Designing a nanobody against a plasmid stabilization system protein

The chemical problem at this site is to cover a surface that mixes acidic side chains with nonpolar ones. Carboxylates need water or polar partners, whereas hydrocarbon is best buried, and here the two lie side by side on helices and a short strand. The target is a plasmid stabilization system protein from Pseudomonadota, possibly one domain of it. All structures and outcomes below are computed, so a prediction rather than an assay decides each comparison.

Target sequence: MKPAVFHPEALAELQEQAVFYEERSAGLGERFAVQVEAAVSLAVSMPGIGSPYRHGTRRVLPKDFPHSVVYREMADSLVILAVAPFKRKPAYWRHRK

Starting nanobody: QVQLVESGGGLVQAGGSLRLSCAASRRLDDSYVVAWFRQAPGKEREFVAKIRLSDGSTTYGDSVKGRFTISRDKGKNTVYLQMDSLKPEDTAVYYCAALGYTRRGYIGELGFYWGQGTQVTVSS

Here is the predicted structure of the unmutated complex.
């Protein structure tokens, strides 16, 4: 299995959104982080499981949250390019490597 | 794996100031965001402030903007919340939280850590 590597902006998205959810309901930000981690784990164990997406990427969806975990398989790693809210414009992350 | 301990709470008169500290059991690297939340009796937990350790950027809840300042000690494992112009409605238990990512194994570890809280009471 290849290790997951978060792009710095993808990690920032996860953290900011987790704080946002935690403000709305105690424990919700923690739950969001758990679901993102589970989605990343699935993509690491089965890189082909995610749906083909824009710009040579794939995506998996955390359970119960309106976000896509956008990733690309590289030679030595699986790079997490975005933890993208559904409401953001398509492929706003396209310049990330 | 990271323990957070808040301190600096206490009783203060309206208009006064307090400085809260959030000490981590180990150095938090640049991947961390540290946030303060508060909860008053009978109310839901409220976001107060956060700081991103990578670039020092800060965000504040609307109810505290302009009165509270979050900062970090770059040489130490401590984040501060300076609270000025305190009001009775600032009375709450204040919690710090740290969100980080540790590269470990194949998926890494996403950490969401909480302190036990410190009481702030603002008398009128």
């Amino acid at each position: 299995m290849k290790p997951a590597v978060f792009h710095p902006e993808a990690l920032a998205e996860l953290q900011e959104q987790a704080v946002f959810y935690e403000e709305r309901s105690a424990g919700l930000g923690e739950r969001f982080a758990v679901q993102v981690e589970a989605a990343v784990s699935l993509a690491v164990s089965m890189p082909g499981i995610g749906s083909p997406y824009r710009h040579g990427t794939r995506r998996v969806l955390p359970k119960d949250f309106p976000h896509s975990v956008v990733y690309r398989e590289m030679a030595d790693s699986l790079v997490i390019l975005a933890v993208a809210p559904f409401k953001r414009k398509p492929a706003y992350w396209r310049h990330r490597k | 794996q990271v323990q957070l301990v808040e301190s600096g709470g206490g009783l203060v008169q309206a208009g006064g100031s307090l400085r809260l500290s959030c000490a981590a059991s180990r150095r938090l690297d640049d991947s961390y965001v540290v946030a303060w939340f508060r909860q008053a009796p009978g109310k839901e937990r409220e976001f107060v402030a956060k700081i991103r350790l990578s670039d020092g950027s800060t965000t504040y809840g609307d109810s505290v903007k302009g009165r509270f300042t979050i900062s970090r000690d770059k040489g130490k494992n401590t984040v501060y919340l300076q609270m000025d112009s305190l009001k009775p409605e600032d009375t709450a238990v204040y919690y710090c939280a740290a969100l980080g990512y540790t590269r470990r194994g194949y998926i890494g570890e996403l950490g969401f850590y909480w302190g036990q809280g410190t009481q702030v009471t603002v008398s009128s």

Residues are numbered sequentially along each chain, not by an antibody scheme. Initially, the binder's CDR1 and CDR2 meet the target helix bearing Gln15 and Glu16, while its framework covers target Val19, Glu22 and Glu23. Its CDR3 reaches from the target's N-terminus to the helix bearing Glu37. Each trial makes one substitution in the reference, meaning the best design so far.

Trial 1 is G108L, in CDR3, and the complex is predicted to form more readily. Glycine only grazes target Glu37, whereas leucine lies against Ala4 and Phe6 on the target's strand. Burying these nonpolar groups plausibly outweighs the loss of a backbone hydrogen bond from binder Tyr106 to target Ala4 and of contacts from binder Ile107 to target Ser41 and Val44. This design becomes the reference.

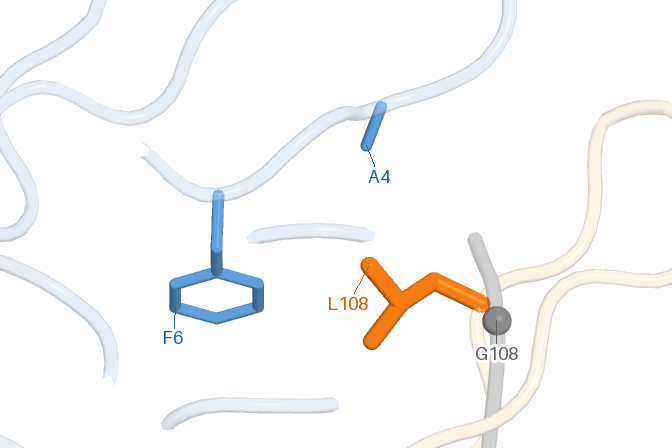
G108L near target Ala4 and Phe6, with the old side chain gray, the new one orange and target residues blue. Here and below, any dashes link polar atoms that lie close in one sampled model; the text counts only contacts that most of the models share.

Trial 2, V33H in CDR1, seems to disfavor complex formation strongly in the model. Histidine keeps valine's contact with target Gln15 and adds a hydrogen bond to it. However, binder Lys50 loses its salt bridge to target Glu16, and binder Phe37 leaves target Val19. The ring may be too bulky to fit without disturbing its neighbors, and valine stays.

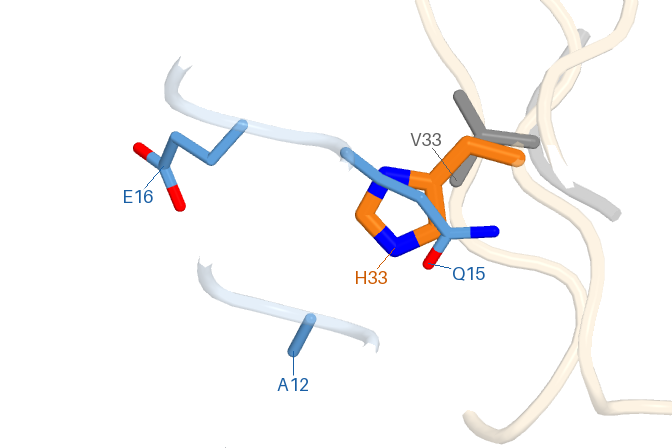
V33H with target Ala12, Gln15 and Glu16.

In trial 3, L108W is predicted to reduce affinity. Tryptophan still touches target Ala4 and reaches Glu37 and Val40, but gives up Phe6. The large, flat indole apparently fits beside the strand less well than leucine, which is retained.

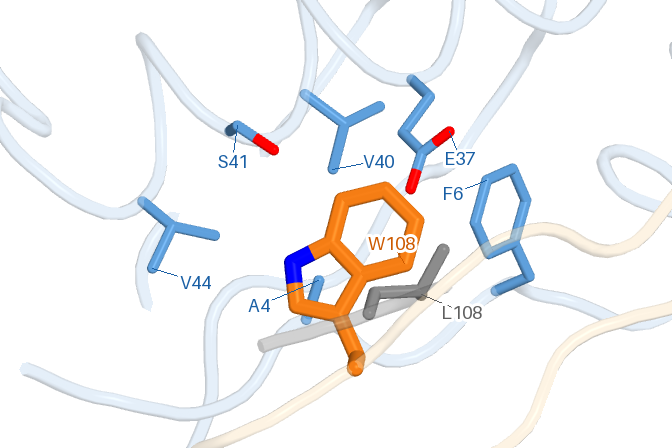
L108W with target Ala4, Phe6, Glu37 and Val40.

Upon L110I in trial 4, the modelled complex forms much more readily. Both isomers at this CDR3 position touch target Phe6, Leu14, Val36 and Glu37, and isoleucine actually drops the contact with Ala33 and a backbone hydrogen bond to Glu37. The gains lie elsewhere: binder Tyr101 hydrogen bonds to the backbone of target Phe6, binder Leu108 reaches target Val40, and binder Trp114 meets target Glu30. Branching nearer the backbone may seat the whole loop better. The reference now carries G108L/L110I.

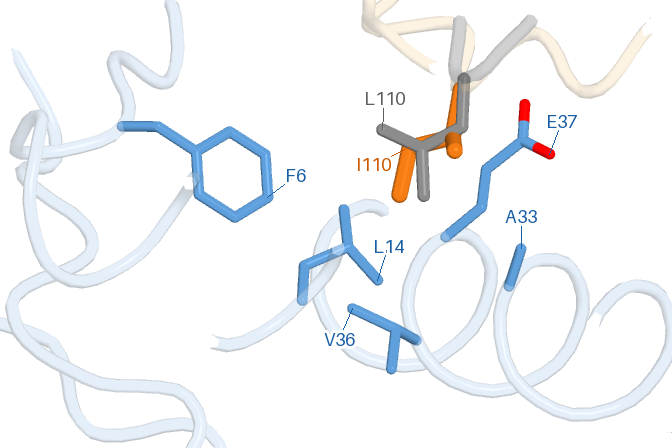
L110I with target Phe6, Leu14, Ala33, Val36 and Glu37.

Trial 5, G100D in CDR3, is predicted to disfavor the complex. Glycine lightly brushes target Gln15, and aspartate finds no lasting partner. Binder Ser31 also loses its backbone hydrogen bond to that glutamine as CDR1 contacts rearrange. An unpaired negative charge near an acidic surface, or the loss of glycine's flexibility, could be responsible. Glycine is kept.

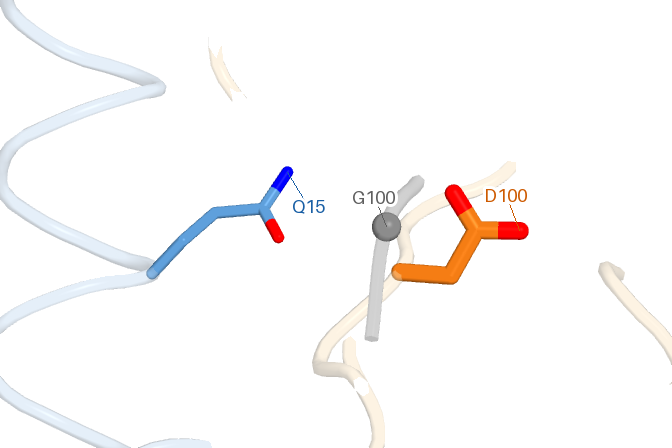
G100D beside target Gln15.

Trial 6, I107R, is neutral for predicted affinity. Neither side chain at this CDR3 position holds a steady contact with the target, so arginine's charge presumably faces solvent and contributes little. The reference is unchanged.

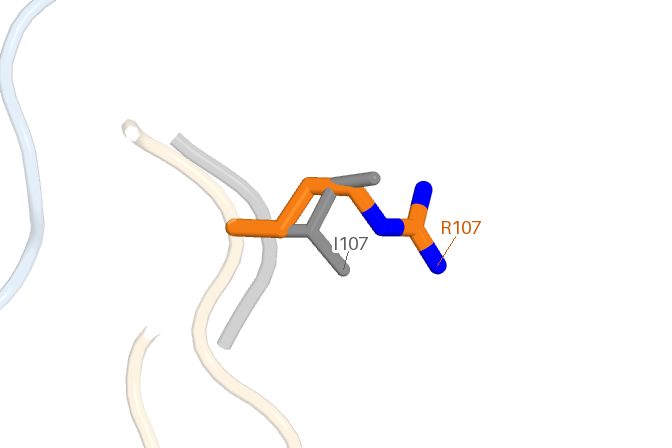
I107R, with no target residue near enough to be drawn.

With Y101W in trial 7, the complex is expected to form less readily. Tryptophan preserves the CDR3 tyrosine's contacts with target Phe6 and Leu11, but not its hydrogen bond to the Phe6 backbone. Binder Leu108 also slips off target Ala4. The indole probably cannot place a polar group where the hydroxyl sits, and tyrosine stays.

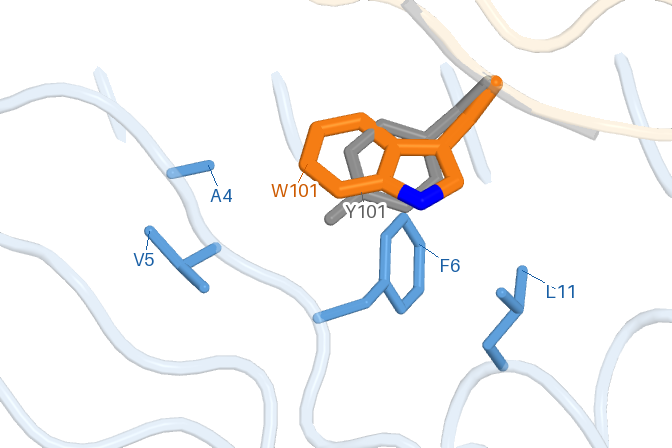
Y101W with target Ala4, Val5, Phe6 and Leu11.

Trial 8, V33T, seems to leave computed complex formation unaffected. Threonine is nearly the shape of valine, keeps the contact with target Gln15 and adds a hydrogen bond to it. Histidine also makes such a bond yet fares far worse, suggesting that size matters more here than polarity. Valine remains in the reference.

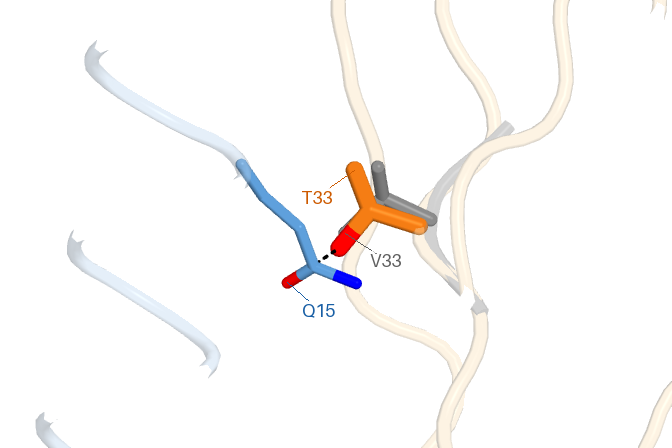
V33T beside target Gln15.

In trial 9, I110R greatly reduces predicted affinity. Arginine forms salt bridges with target Glu30 and Glu37 but abandons Phe6, Leu14 and Val36. The binder shifts on the target, and its framework Phe37 and Phe47 both leave target Val19. Exposed ion pairs appear to be poor compensation for a vacated hydrophobic patch, so isoleucine is retained.

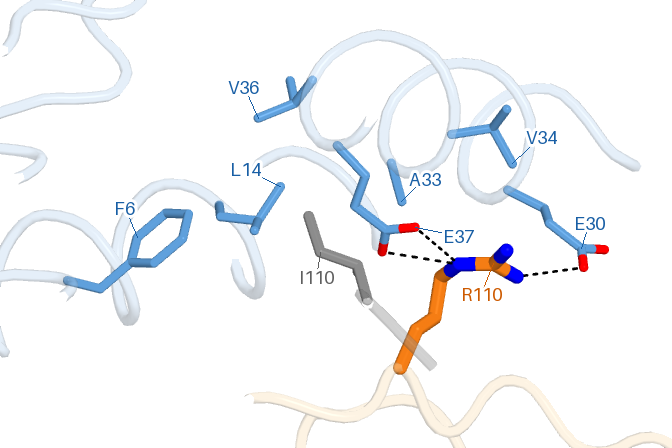
I110R with target Phe6, Leu14, Glu30, Val36 and Glu37.

Upon F112K in trial 10, the modelled complex forms far less readily. This CDR3 phenylalanine rests on target Gly29 and Glu30, where the absence of a glycine side chain leaves room for a ring. Lysine instead touches target Glu30 and Val34 and pairs with Glu37. Binder Trp114 loses its hold on target Glu30, and binder Tyr101 loses its hydrogen bond to the strand. The new salt bridge apparently cannot repay these losses, and phenylalanine stays.

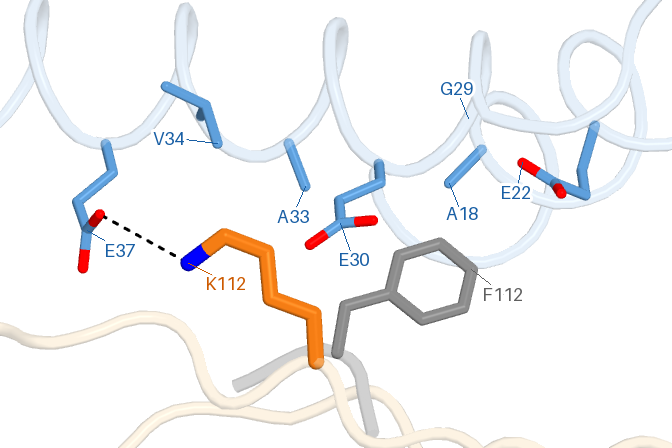
F112K with target Gly29, Glu30, Val34 and Glu37.

Trial 11, F112R, seems to leave complex formation about the same in the prediction. Arginine makes the same contacts as lysine, and binder Trp114 again loses target Glu30, but the hydrogen bond from binder Tyr101 survives. That bond, or the flat guanidinium group standing in for a ring, may separate the two cations. The reference keeps phenylalanine.

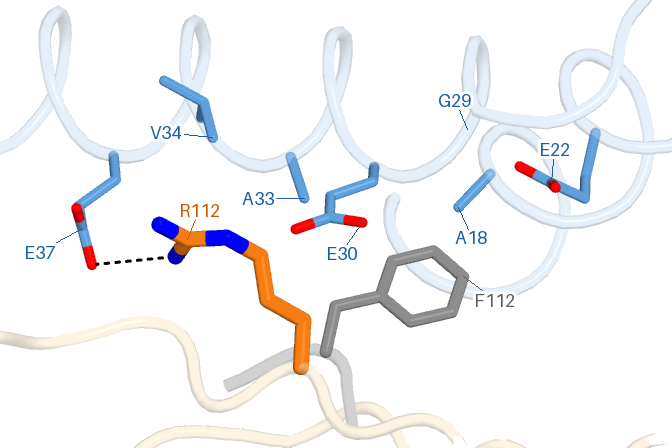
F112R with target Gly29, Glu30, Val34 and Glu37.

In trial 12, L108P causes a large drop in predicted affinity. Proline touches the same target residues as leucine, Ala4, Phe6 and Val40, and binder Tyr106 and Ile107 regain their original contacts. Yet binder Tyr101 and Arg103 lose their hydrogen bonds to the backbone of target Phe6 and Ala4, respectively. Proline's constrained backbone probably reshapes the loop, so leucine stays.

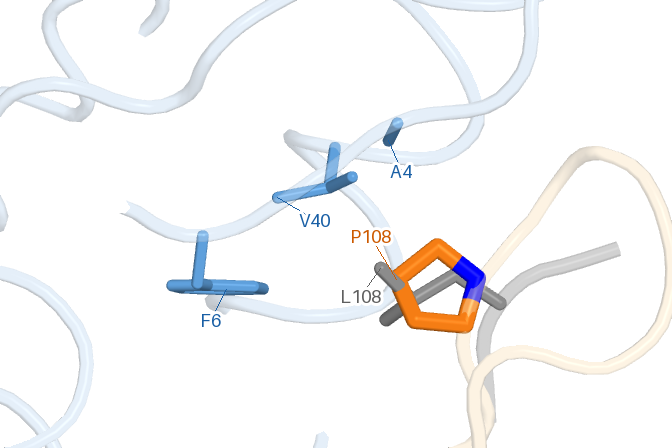
L108P with target Ala4, Phe6 and Val40.

With F112L in trial 13, the complex is computed to form less readily. Leucine keeps target Glu30 but misses Gly29, and binder Trp114 and Tyr101 suffer the same losses as with lysine. Hydrophobicity alone thus seems insufficient, although the contacts do not explain why lysine fares worse still. Phenylalanine is retained.

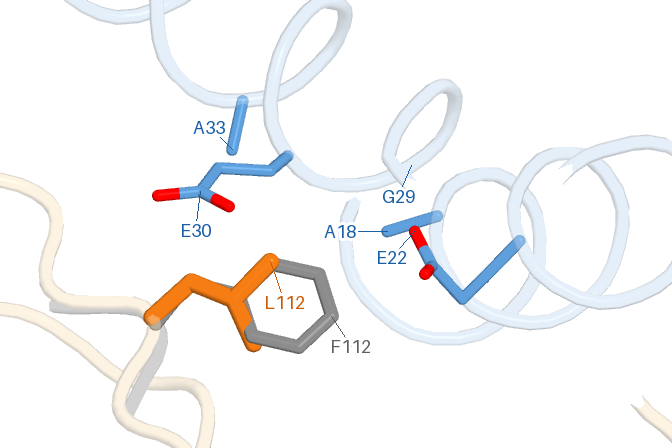
F112L with target Gly29, Glu30 and Ala33.

Trial 14, I110Y, is predicted to disfavor the complex strongly. Tyrosine touches target Leu14 and Ala33 but loses Phe6, Val36 and Glu37, and framework contacts with target Val19, Glu22 and Glu23 are lost too. Together with arginine, this suggests a pocket suited to a compact aliphatic group. Isoleucine remains.

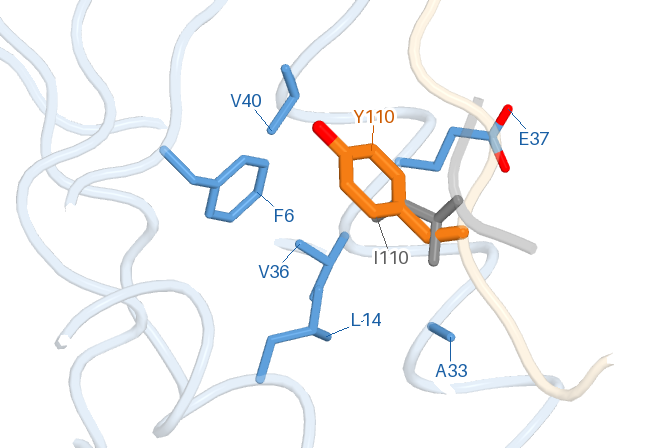
I110Y with target Phe6, Leu14, Ala33, Val36 and Glu37.

In trial 15, L99M lowers predicted affinity. The CDR3 leucine lies against target Gln15 and hydrogen bonds to it through the backbone. Methionine extends to target Leu14 and Ala18 but loses that bond, while binder Phe37 leaves target Val19. The longer chain may nudge the binder out of register with the helix, and leucine is kept.

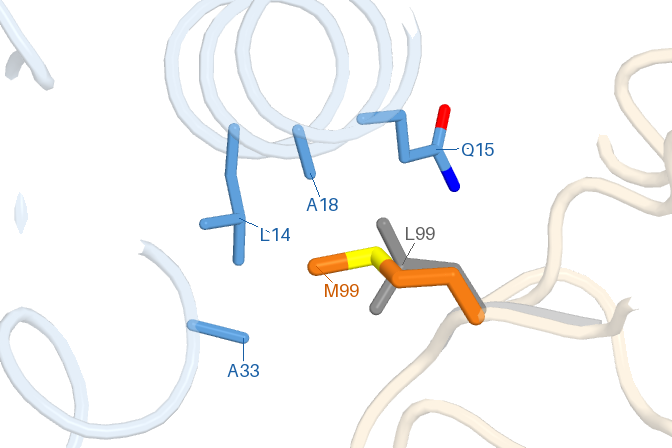
L99M with target Leu14, Gln15 and Ala18.

Upon Y32N in trial 16, the modelled complex forms about as readily. Both CDR1 side chains make only glancing contact with target Gln15. Binder Ser31 and Val33 trade that glutamine for nearby residues on the same target helix, apparently at little net cost. The reference is unchanged.

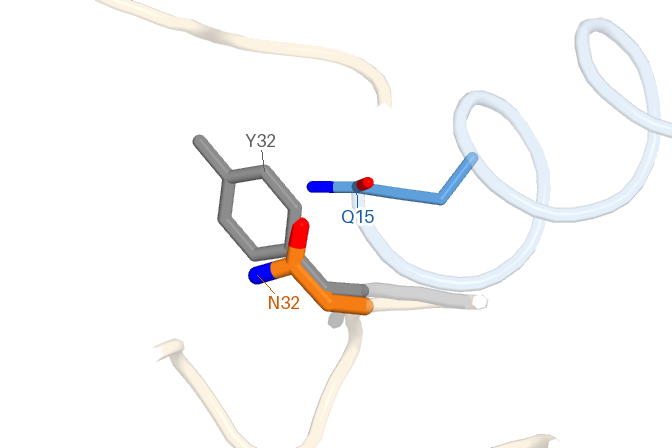
Y32N beside target Gln15, with the old binder laid onto the new pose.

Trial 17, Y101F, seems to disfavor complex formation strongly in the model. The ring still touches target Phe6 and Leu11, but without a hydroxyl it cannot hydrogen bond to the Phe6 backbone. Binder Leu99 also loses its bond to target Gln15, and binder Leu108 leaves target Val40. Since tryptophan likewise lacks the hydroxyl and fares worse than tyrosine, this group probably anchors the loop. Tyrosine stays.

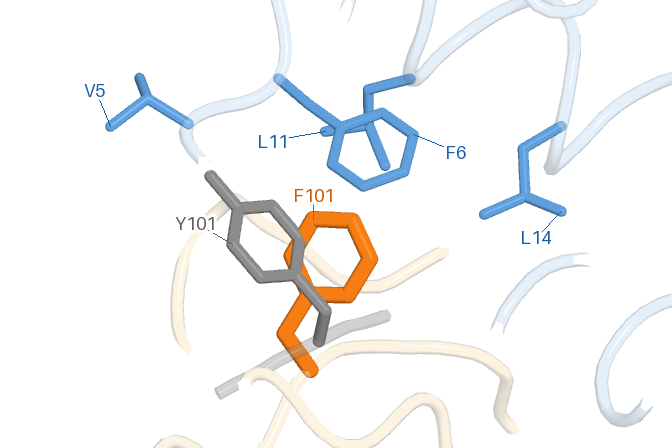
Y101F with target Val5, Phe6, Leu11 and Leu14.

The best design overall is G108L/L110I, predicted with a confident interface and to bind far better than the starting nanobody.

Final sequence: QVQLVESGGGLVQAGGSLRLSCAASRRLDDSYVVAWFRQAPGKEREFVAKIRLSDGSTTYGDSVKGRFTISRDKGKNTVYLQMDSLKPEDTAVYYCAALGYTRRGYILEIGFYWGQGTQVTVSS

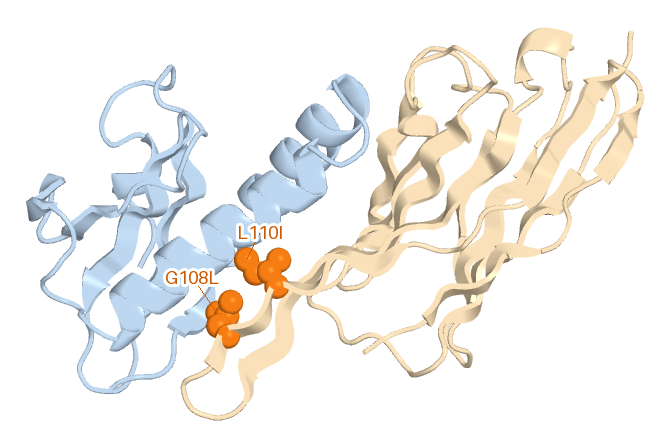
The final complex, with the target pale blue, the binder pale orange and side chains that differ from the start as orange spheres.

For this target, the predictions favor a CDR3 that covers the nonpolar patch around target Phe6 with moderately sized aliphatic groups: leucine at binder position 108 against target Ala4, Phe6 and Val40, and isoleucine at 110 against target Phe6, Leu14 and Val36. They favor tyrosine at 101 for its hydrogen bond to the strand, leucine at 99 and glycine at 100. Binder position 112 suits phenylalanine or arginine, position 33 suits small valine or threonine, and positions 32 and 107 tolerate the changes tried. The target's acidic residues find partners in positions left unvaried, with binder Lys50 and Arg52 meeting target Glu16 and binder Arg45 meeting target Glu22.

The predictions disfavor larger rings at binder positions 33, 108 and 110, proline at 108, aspartate at 100, lysine or leucine at 112, and removal of the hydroxyl at 101. They also disfavor trading the nonpolar contacts of position 110 for salt bridges, however inviting the target's glutamates look.